Nanobody variants against a Burkholderiales colicin immunity protein

The starting design was a nanobody modelled with its CDR2 and CDR3 against a loop, a strand and a helix of a colicin immunity protein from Burkholderiales.

Target: MEIDIQRRYDSSDDFFSVGGSVVMKLSVDAAIAVCARATQWGLVITRIEGGIWHFPGFEARVDCIWDGIDPPVDVGAAEKNNQAAAEFIRSESDVHDVFVVTAPQLTG

Starting design: QLQLVESGGGLVQAGGSMRLSCAASRNIEDATVGWHRQAPGKQRELVAKISKDRIFYADSVKGRFTISRDNTKNTVYLQMNSLKVEDTAVYYCAAFLNDMPKLYWGQGTQVTVSS

Computed backbone of the complex, before any changes:
Amino acid sequence: MEIDIQRRYDSSDDFFSVGGSVVMKLSVDAAIAVCARATQWGLVITRIEGGIWHFPGFEARVDCIWDGIDPPVDVGAAEKNNQAAAEFIRSESDVHDVFVVTAPQLTG
Amino acid sequence: QLQLVESGGGLVQAGGSMRLSCAASRNIEDATVGWHRQAPGKQRELVAKISKDRIFYADSVKGRFTISRDNTKNTVYLQMNSLKVEDTAVYYCAAFLNDMPKLYWGQGTQVTVSS
């Protein structure tokens, strides 16, 4: 699947189908689902960058940046980290409506 | 549960300075901590935010306010200089912790700037 850099994606399935992507812009719900499902895909969320969607582009906001733990990490640590990432997005969602998620493999 | 307690508010003349403190009931080294304010009849707004290695300021306070953190005291500060009447508000501390992931709020402290 080729990523459309002018699109905000509404499904976490698109994210996982390409093995994760730092250029895929995600809606609130898709980004939360990526974080919540990431551990079962062997991924750990290391960074979230949020902002405001202005079709066809993303206004990145420096007040909406979250850093997670870096791999290699065990599955338990990744799960706690990834749950925190989802909650961060929820806490920002009344202001920020687009997110980019960096999710390397938890094994490194 | 995280408890946040703001202190340091009060009455100050325009042009003056004031320092707010946000004391946390636990270690907040890895927290993202923000100062928000709400003036009468207005929506609450983010003023400044500090995370592990990033600091953000709203445009209205840049150059006048400084956020800082003392991890040994579990405390985040807001130094407010060159205060203006429009800085009058209730100031709230809010924190997001990765290991207790939700947004926690303090009760607020009143800052009143008189001309």
């Amino acid at each position: 699947m080729e990523i459309d850099i002018q699109r905000r994606y509404d499904s976490s399935d698109d994210f996982f189908s390409v093995g994760g992507s730092v250029v895929m812009k995600l809606s609130v719900d898709a980004a939360i689902a990526v974080c919540a499902r990431a551990t079962q895909w062997g991924l750990v969320i290391t960074r979230i960058e949020g902002g405001i969607w202005h079709f066809p582009g993303f206004e990145a906001r420096v007040d909406c940046i979250w850093d997670g733990i870096d791999p290699p990490v065990d599955v338990g640590a990744a799960e706690k980290n990834n749950q925190a990432a989802a909650e961060f997005i929820r806490s920002e969602s009344d202001v920020h409506d687009v997110f980019v998620v960096t999710a390397p493999q938890l094994t490194g | 549960q995280l408890q946040l307690v703001e202190s340091g508010g009060g009455l100050v003349q325009a042009g003056g300075s004031m320092r707010l403190s946000c004391a946390a009931s636990r270690n907040i080294e890895d927290a993202t901590v923000g100062w928000h304010r709400q003036a009468p009849g207005k929506q609450r707004e983010l003023v400044a935010k500090i995370s592990k290695d990033r600091i953000f300021y709203a445009d209205s306070v840049k150059g006048r306010f400084t956020i800082s953190r003392d991890n040994t005291k579990n405390t985040v500060y807001l130094q407010m200089n060159s205060l203006k009447v429009e800085d009058t508000a209730v100031y709230y501390c809010a924190a997001f912790l990765n290991d207790m992931p939700k947004l926690y709020w303090g009760q607020g402290t009143q800052v009143t700037v008189s001309s």

Numbering was sequential along each chain, without an antibody scheme. Binder Leu46 and Phe56 rested on the target loop around Asp63, while binder Lys49 and Arg54 paired with target Glu92 and Asp67, respectively. CDR3 covered target Trp66 and the helix face from Ala84 to Ser91.

All structures and binding effects were computed, not measured. Each round made swaps in the template, meaning the best binder so far.

1. In p.Arg54Leu/p.Met100Glu, CDR2 gave up an arginine that touched target Ile65 and formed a salt bridge with Asp67, near the like-charged Arg47. Binder Met100 had no steady contact. A large loss in affinity was predicted, with no reliable pose. Loss of the salt bridge may have contributed.

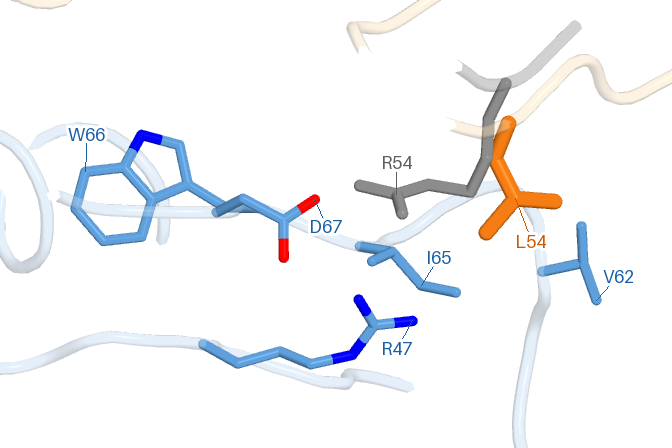
The p.Arg54Leu swap, old side chain gray and new orange, with target Arg47, Ile65 and Asp67 in blue. Dashes in these pictures mark polar contacts in a single prediction; the text goes by what most predictions agree on, which may be fewer bonds.

2. The pair p.Lys49Met/p.Pro101Ala replaced a CDR2 lysine bonded to target Glu92 and the Asp63 backbone, and a CDR3 proline lying against target Ala84 and Glu87. It was predicted to underperform the template badly. Its placement was uncertain, plausibly because methionine could supply neither polar interaction of lysine.

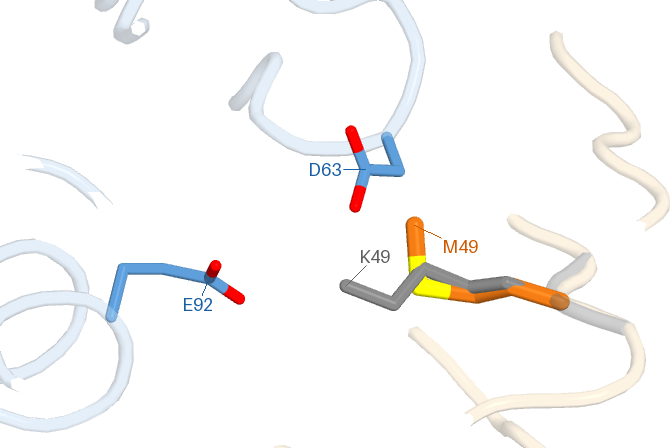
The p.Lys49Met swap, overlaid on the template pose, with target Asp63 and Glu92.

3. With p.Arg54Leu/p.Phe56Tyr, CDR2 exchanged the partner of target Asp67 and added a hydroxyl to the ring covering target Val62 and Asp63. The modelled complex appeared far less stable and lacked a dependable pose. Leu54, shared with round 1, was a suspect, although neither swap was tested alone.

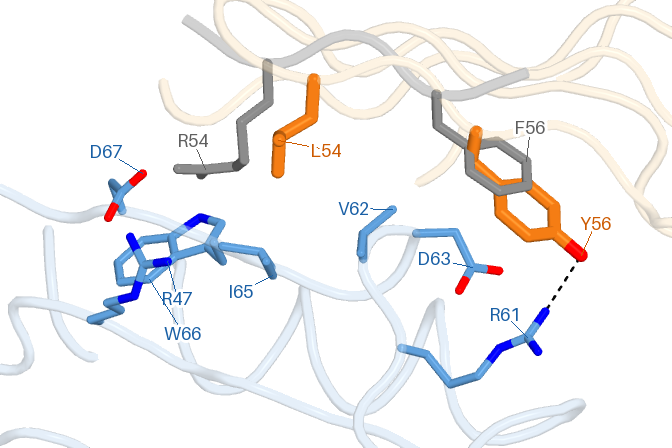
The p.Arg54Leu/p.Phe56Tyr swaps beside target Val62, Asp63, Ile65 and Asp67.

4. The swaps p.Phe96Ser/p.Pro101Arg altered CDR3, where Phe96 nestled among target Trp66, Glu87, Phe88 and Ser91, and binder Pro101 met the same helix. The variant was expected to be a much poorer binder. No trustworthy contacts emerged, but serine was probably too small to fill the space of the ring.

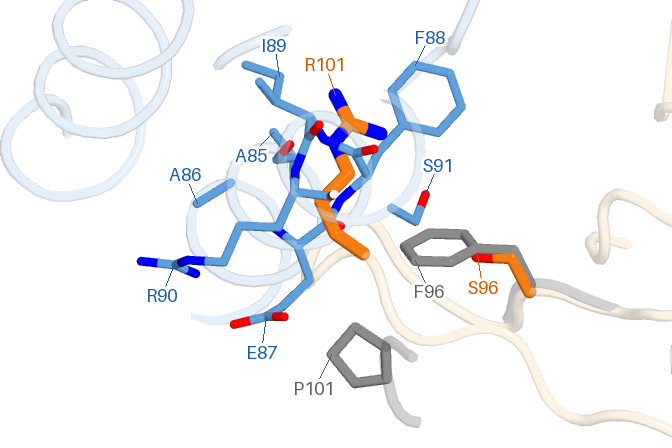
The p.Phe96Ser/p.Pro101Arg swaps, overlaid on the template pose, with target Glu87, Phe88 and Ser91.

5. In p.Phe96Asn/p.Asn98Leu, both original residues touched target Trp66, the asparagine also through a hydrogen bond. Predicted binding was judged far worse, and the pose was unresolved. The pair probably put a polar group where packing was needed and a hydrocarbon where a hydrogen bond had been.

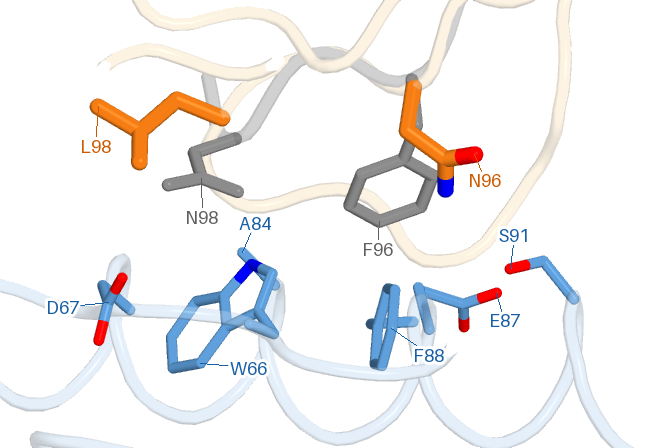
The p.Phe96Asn/p.Asn98Leu swaps, overlaid on the template pose, with target Trp66, Asp67 and Phe88.

6. The swap p.Thr32Asn changed a CDR1 residue with no steady target contact. A gain in affinity was predicted, and the variant became the template. Asn32 formed a hydrogen bond to the backbone of target Ile65, presumably because its amide reached farther than the threonine hydroxyl. Binder Lys49 also settled against target Asp63, and binder Asp53 no longer sat near the like-charged target Asp67.

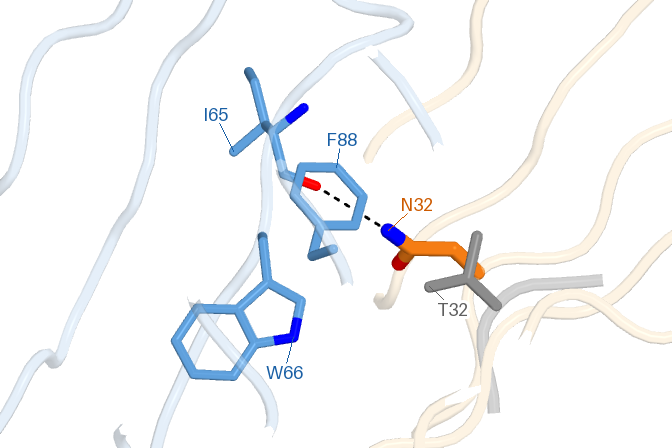
The p.Thr32Asn swap beside target Ile65, Trp66 and Phe88.

7. The pair p.Phe96Tyr/p.Asn98Ser added a hydroxyl to the ring beside target Phe88 and shortened a residue now hydrogen-bonded to target Trp66 and the Asp67 backbone. Its computed standing was far below the template, with no credible pose. Tyrosine may have crowded the site, or serine may have fallen short of its partners.

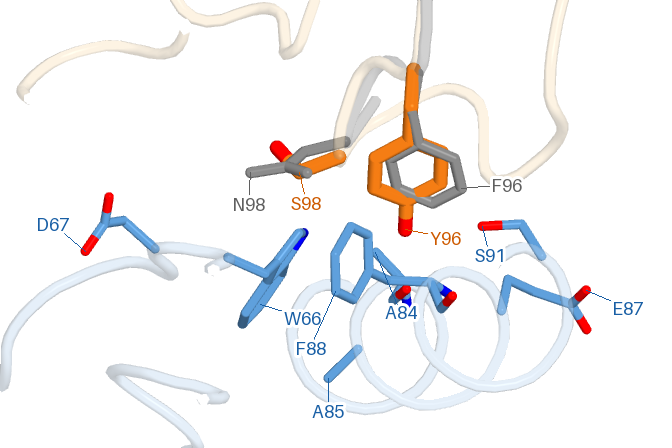
The p.Phe96Tyr/p.Asn98Ser swaps, overlaid on the template pose, with target Trp66, Asp67 and Phe88.

8. In p.Ser51Thr/p.Leu103Lys, the CDR2 serine had only grazed target Ile65, and the CDR3 leucine had no consistent partner. The modelled complex appeared much less stable and could not be placed reliably. The sparse original contacts did not explain this.

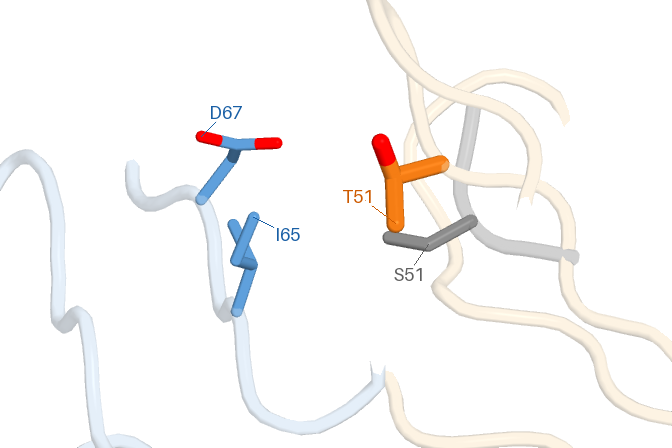
The p.Ser51Thr swap beside target Ile65 and Asp67.

9. The swaps p.Arg54Lys/p.Phe96Asn kept a positive charge at the position facing target Asp67 and removed the ring against target Trp66 and Phe88. A far poorer binder was predicted, without a settled pose. The missing ring could have sufficed, so whether lysine could replace arginine remained open.

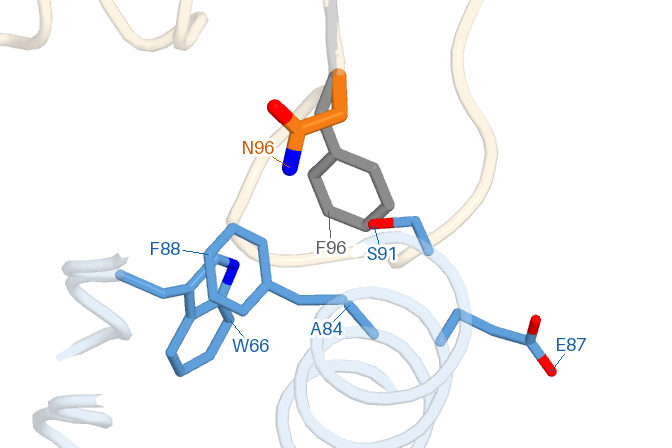
The p.Phe96Asn swap, overlaid on the template pose, with target Trp66, Glu87, Phe88 and Ser91.

10. Alone, p.Phe96Trp enlarged the ring lodged between target Trp66 and the helix. Computed binding was judged far worse, and no reliable arrangement emerged. Aromatic character was apparently insufficient, suggesting a site closely fitted to phenylalanine.

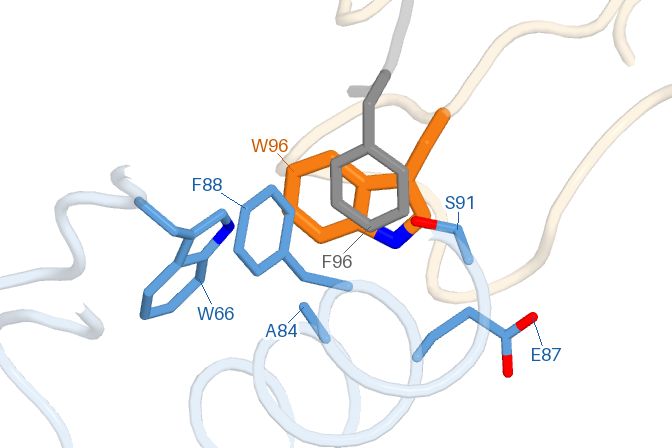
The p.Phe96Trp swap among target Trp66, Glu87, Phe88 and Ser91.

11. With p.Asn98Asp/p.Pro101Asn, CDR3 changed at its hydrogen bonds to the target strand and its contact with target Ala84 and Glu87. A large drop in affinity was predicted, leaving the new contacts uncertain. Aspartate lacked the amide donor and may have been repelled by target Asp67, though the proline swap could also have mattered.

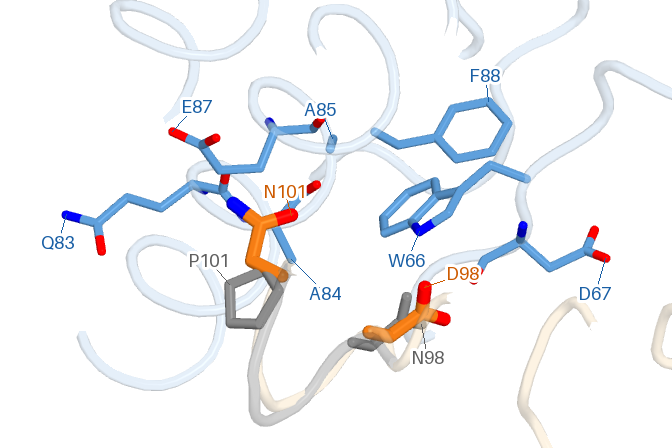
The p.Asn98Asp/p.Pro101Asn swaps, overlaid on the template pose, with target Trp66, Asp67, Ala84 and Glu87.

12. The pair p.Lys52Tyr/p.Pro101Ala replaced a CDR2 lysine resting on target Asp67 and the proline against target Ala84 and Glu87. It was predicted to underperform the template. Ala101 kept the helix contacts and binder Leu103 reached target Ser91, but Tyr52 found no steady partner and binder Asn32 lost its hydrogen bond. Removing a positive charge beside target Asp67 was a plausible cause.

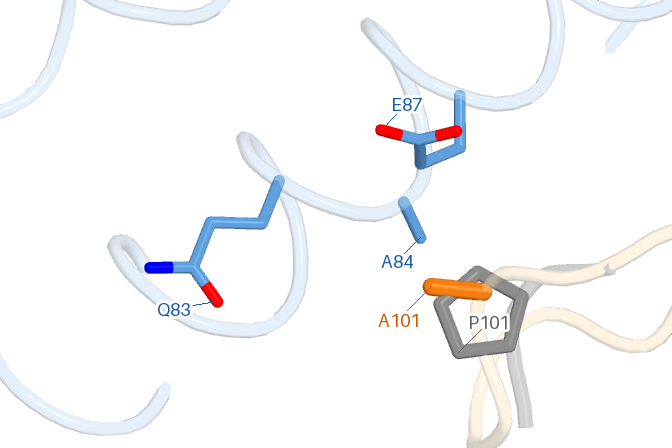
The p.Pro101Ala swap beside target Gln83, Ala84 and Glu87.

13. In p.Arg54Asn/p.Phe96Thr, small polar residues replaced the salt bridge partner of target Asp67 and the ring against target Trp66. The modelled complex appeared far less stable, with no dependable pose. Both CDR2 and CDR3 had probably lost an anchor.

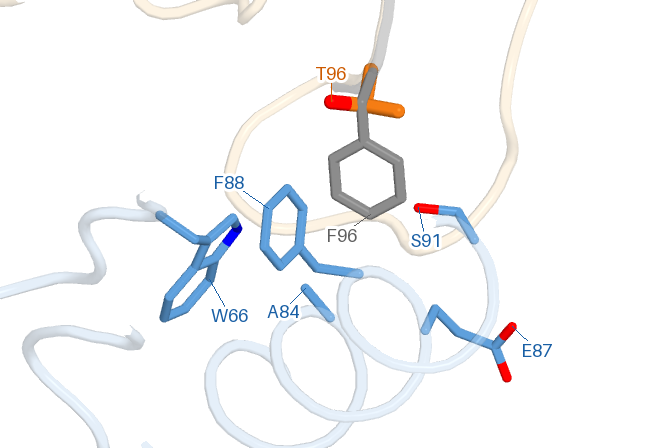
The p.Phe96Thr swap, overlaid on the template pose, with target Trp66, Glu87 and Phe88.

14. The swap p.Asn32Trp put an indole in place of the amide bonded to the target Ile65 backbone. The variant was expected to bind much more poorly. Trp32 kept that bond, but binder Phe96 lost contact with target Trp66, binder Asn98 lost its bond to target Asp67, and binder Asp53 again approached that acid. The added bulk seemed to displace neighbouring contacts.

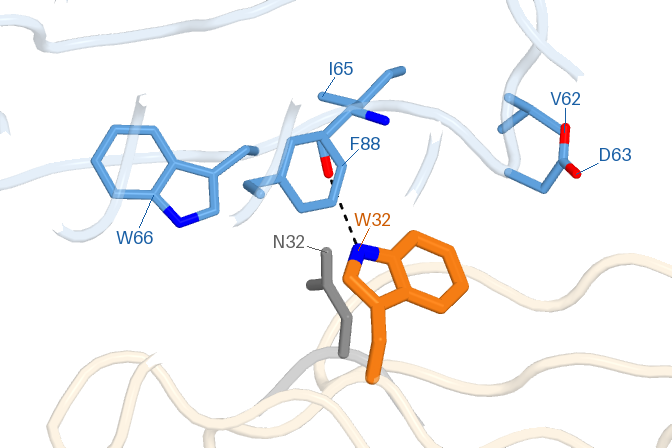
The p.Asn32Trp swap beside target Ile65, Trp66 and Phe88.

15. Alone, p.Asn98Thr changed the residue bonded to target Trp66 and the Asp67 backbone. Its predicted binding was judged far worse, and its pose was unresolved. The reach and bonding pattern of the amide seemed important, consistent with the leucine, serine and aspartate variants.

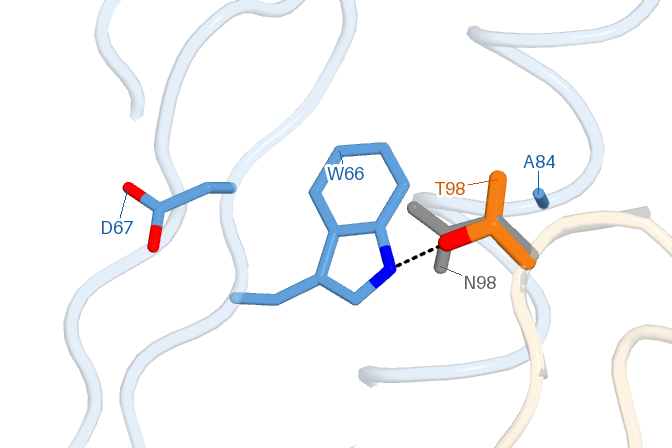
The p.Asn98Thr swap beside target Trp66, Asp67 and Ala84.

16. The swaps p.Arg54Ala/p.Pro101Glu trimmed the side chain spanning target Ile65 and Asp67 and introduced an acid at the position touching target Glu87. A steep loss in affinity was predicted, with no trustworthy placement. A lost salt bridge and new repulsion could both have contributed.

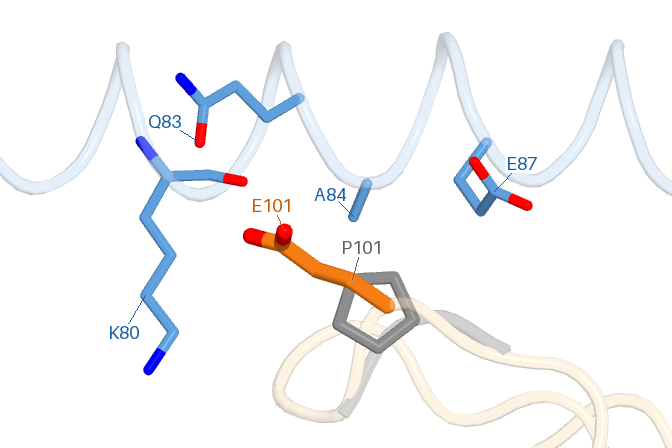
The p.Pro101Glu swap beside target Lys80, Ala84 and Glu87.

17. The pair p.Ser51Asn/p.Pro101Ala changed the serine that brushed target Ile65 and the proline on target Ala84 and Glu87. It was predicted to outperform the template by a wide margin and was carried forward. Asn51 only skimmed target Ile65 and Asp67, and Ala101 kept the helix contacts. Elsewhere, binder Lys52 gained a salt bridge with target Asp67, while binder Arg54 and Leu103 met target Val62 and Ser91, respectively. The benefit thus seemed indirect, perhaps a resettling of the loops. Ala101 had also accompanied the Leu103 contact in round 12, but neither swap was tested alone.

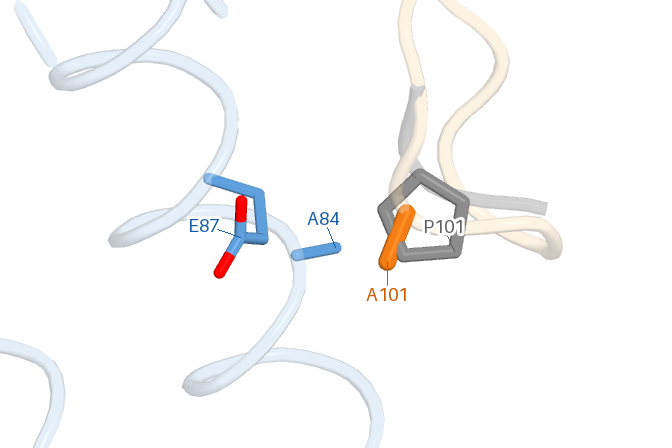
The p.Pro101Ala swap beside target Ala84 and Glu87.

The best design overall carried p.Thr32Asn/p.Ser51Asn/p.Pro101Ala. Its interface was modelled with confidence, and its predicted binding was far better than that of the starting design.

Final design: QLQLVESGGGLVQAGGSMRLSCAASRNIEDANVGWHRQAPGKQRELVAKINKDRIFYADSVKGRFTISRDNTKNTVYLQMNSLKVEDTAVYYCAAFLNDMAKLYWGQGTQVTVSS

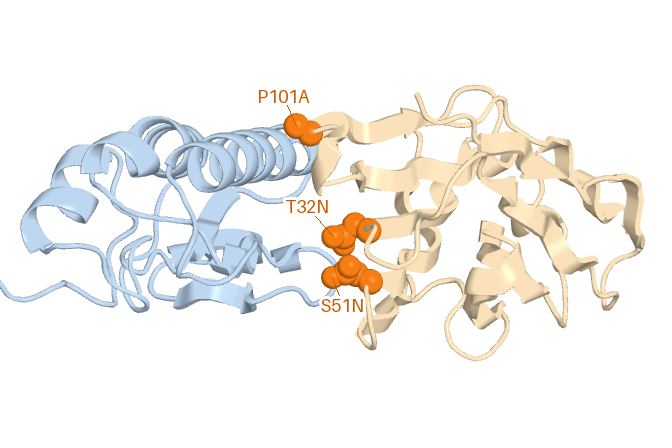
The final complex, target pale blue and binder pale orange, with side chains that differ from the start as orange spheres.

The predictions favoured a binder that met this acidic surface with positive side chains: Lys49 for target Glu92, and Lys52 and Arg54 for target Asp67. They favoured well-fitted hydrophobic groups, with binder Phe96 between target Trp66 and the helix, binder Leu46 and Phe56 on the loop, and binder Leu103 on target Ser91. Asparagines at binder positions 32 and 98 supplied hydrogen bonds to the target strand, and binder Asn51 with Ala101 was favoured as a pair. Single swaps argued against tryptophan at 32 or 96 and threonine at 98. Paired swaps argued, less directly, against shrinking Phe96, removing the CDR2 positive charges or adding acids to CDR3.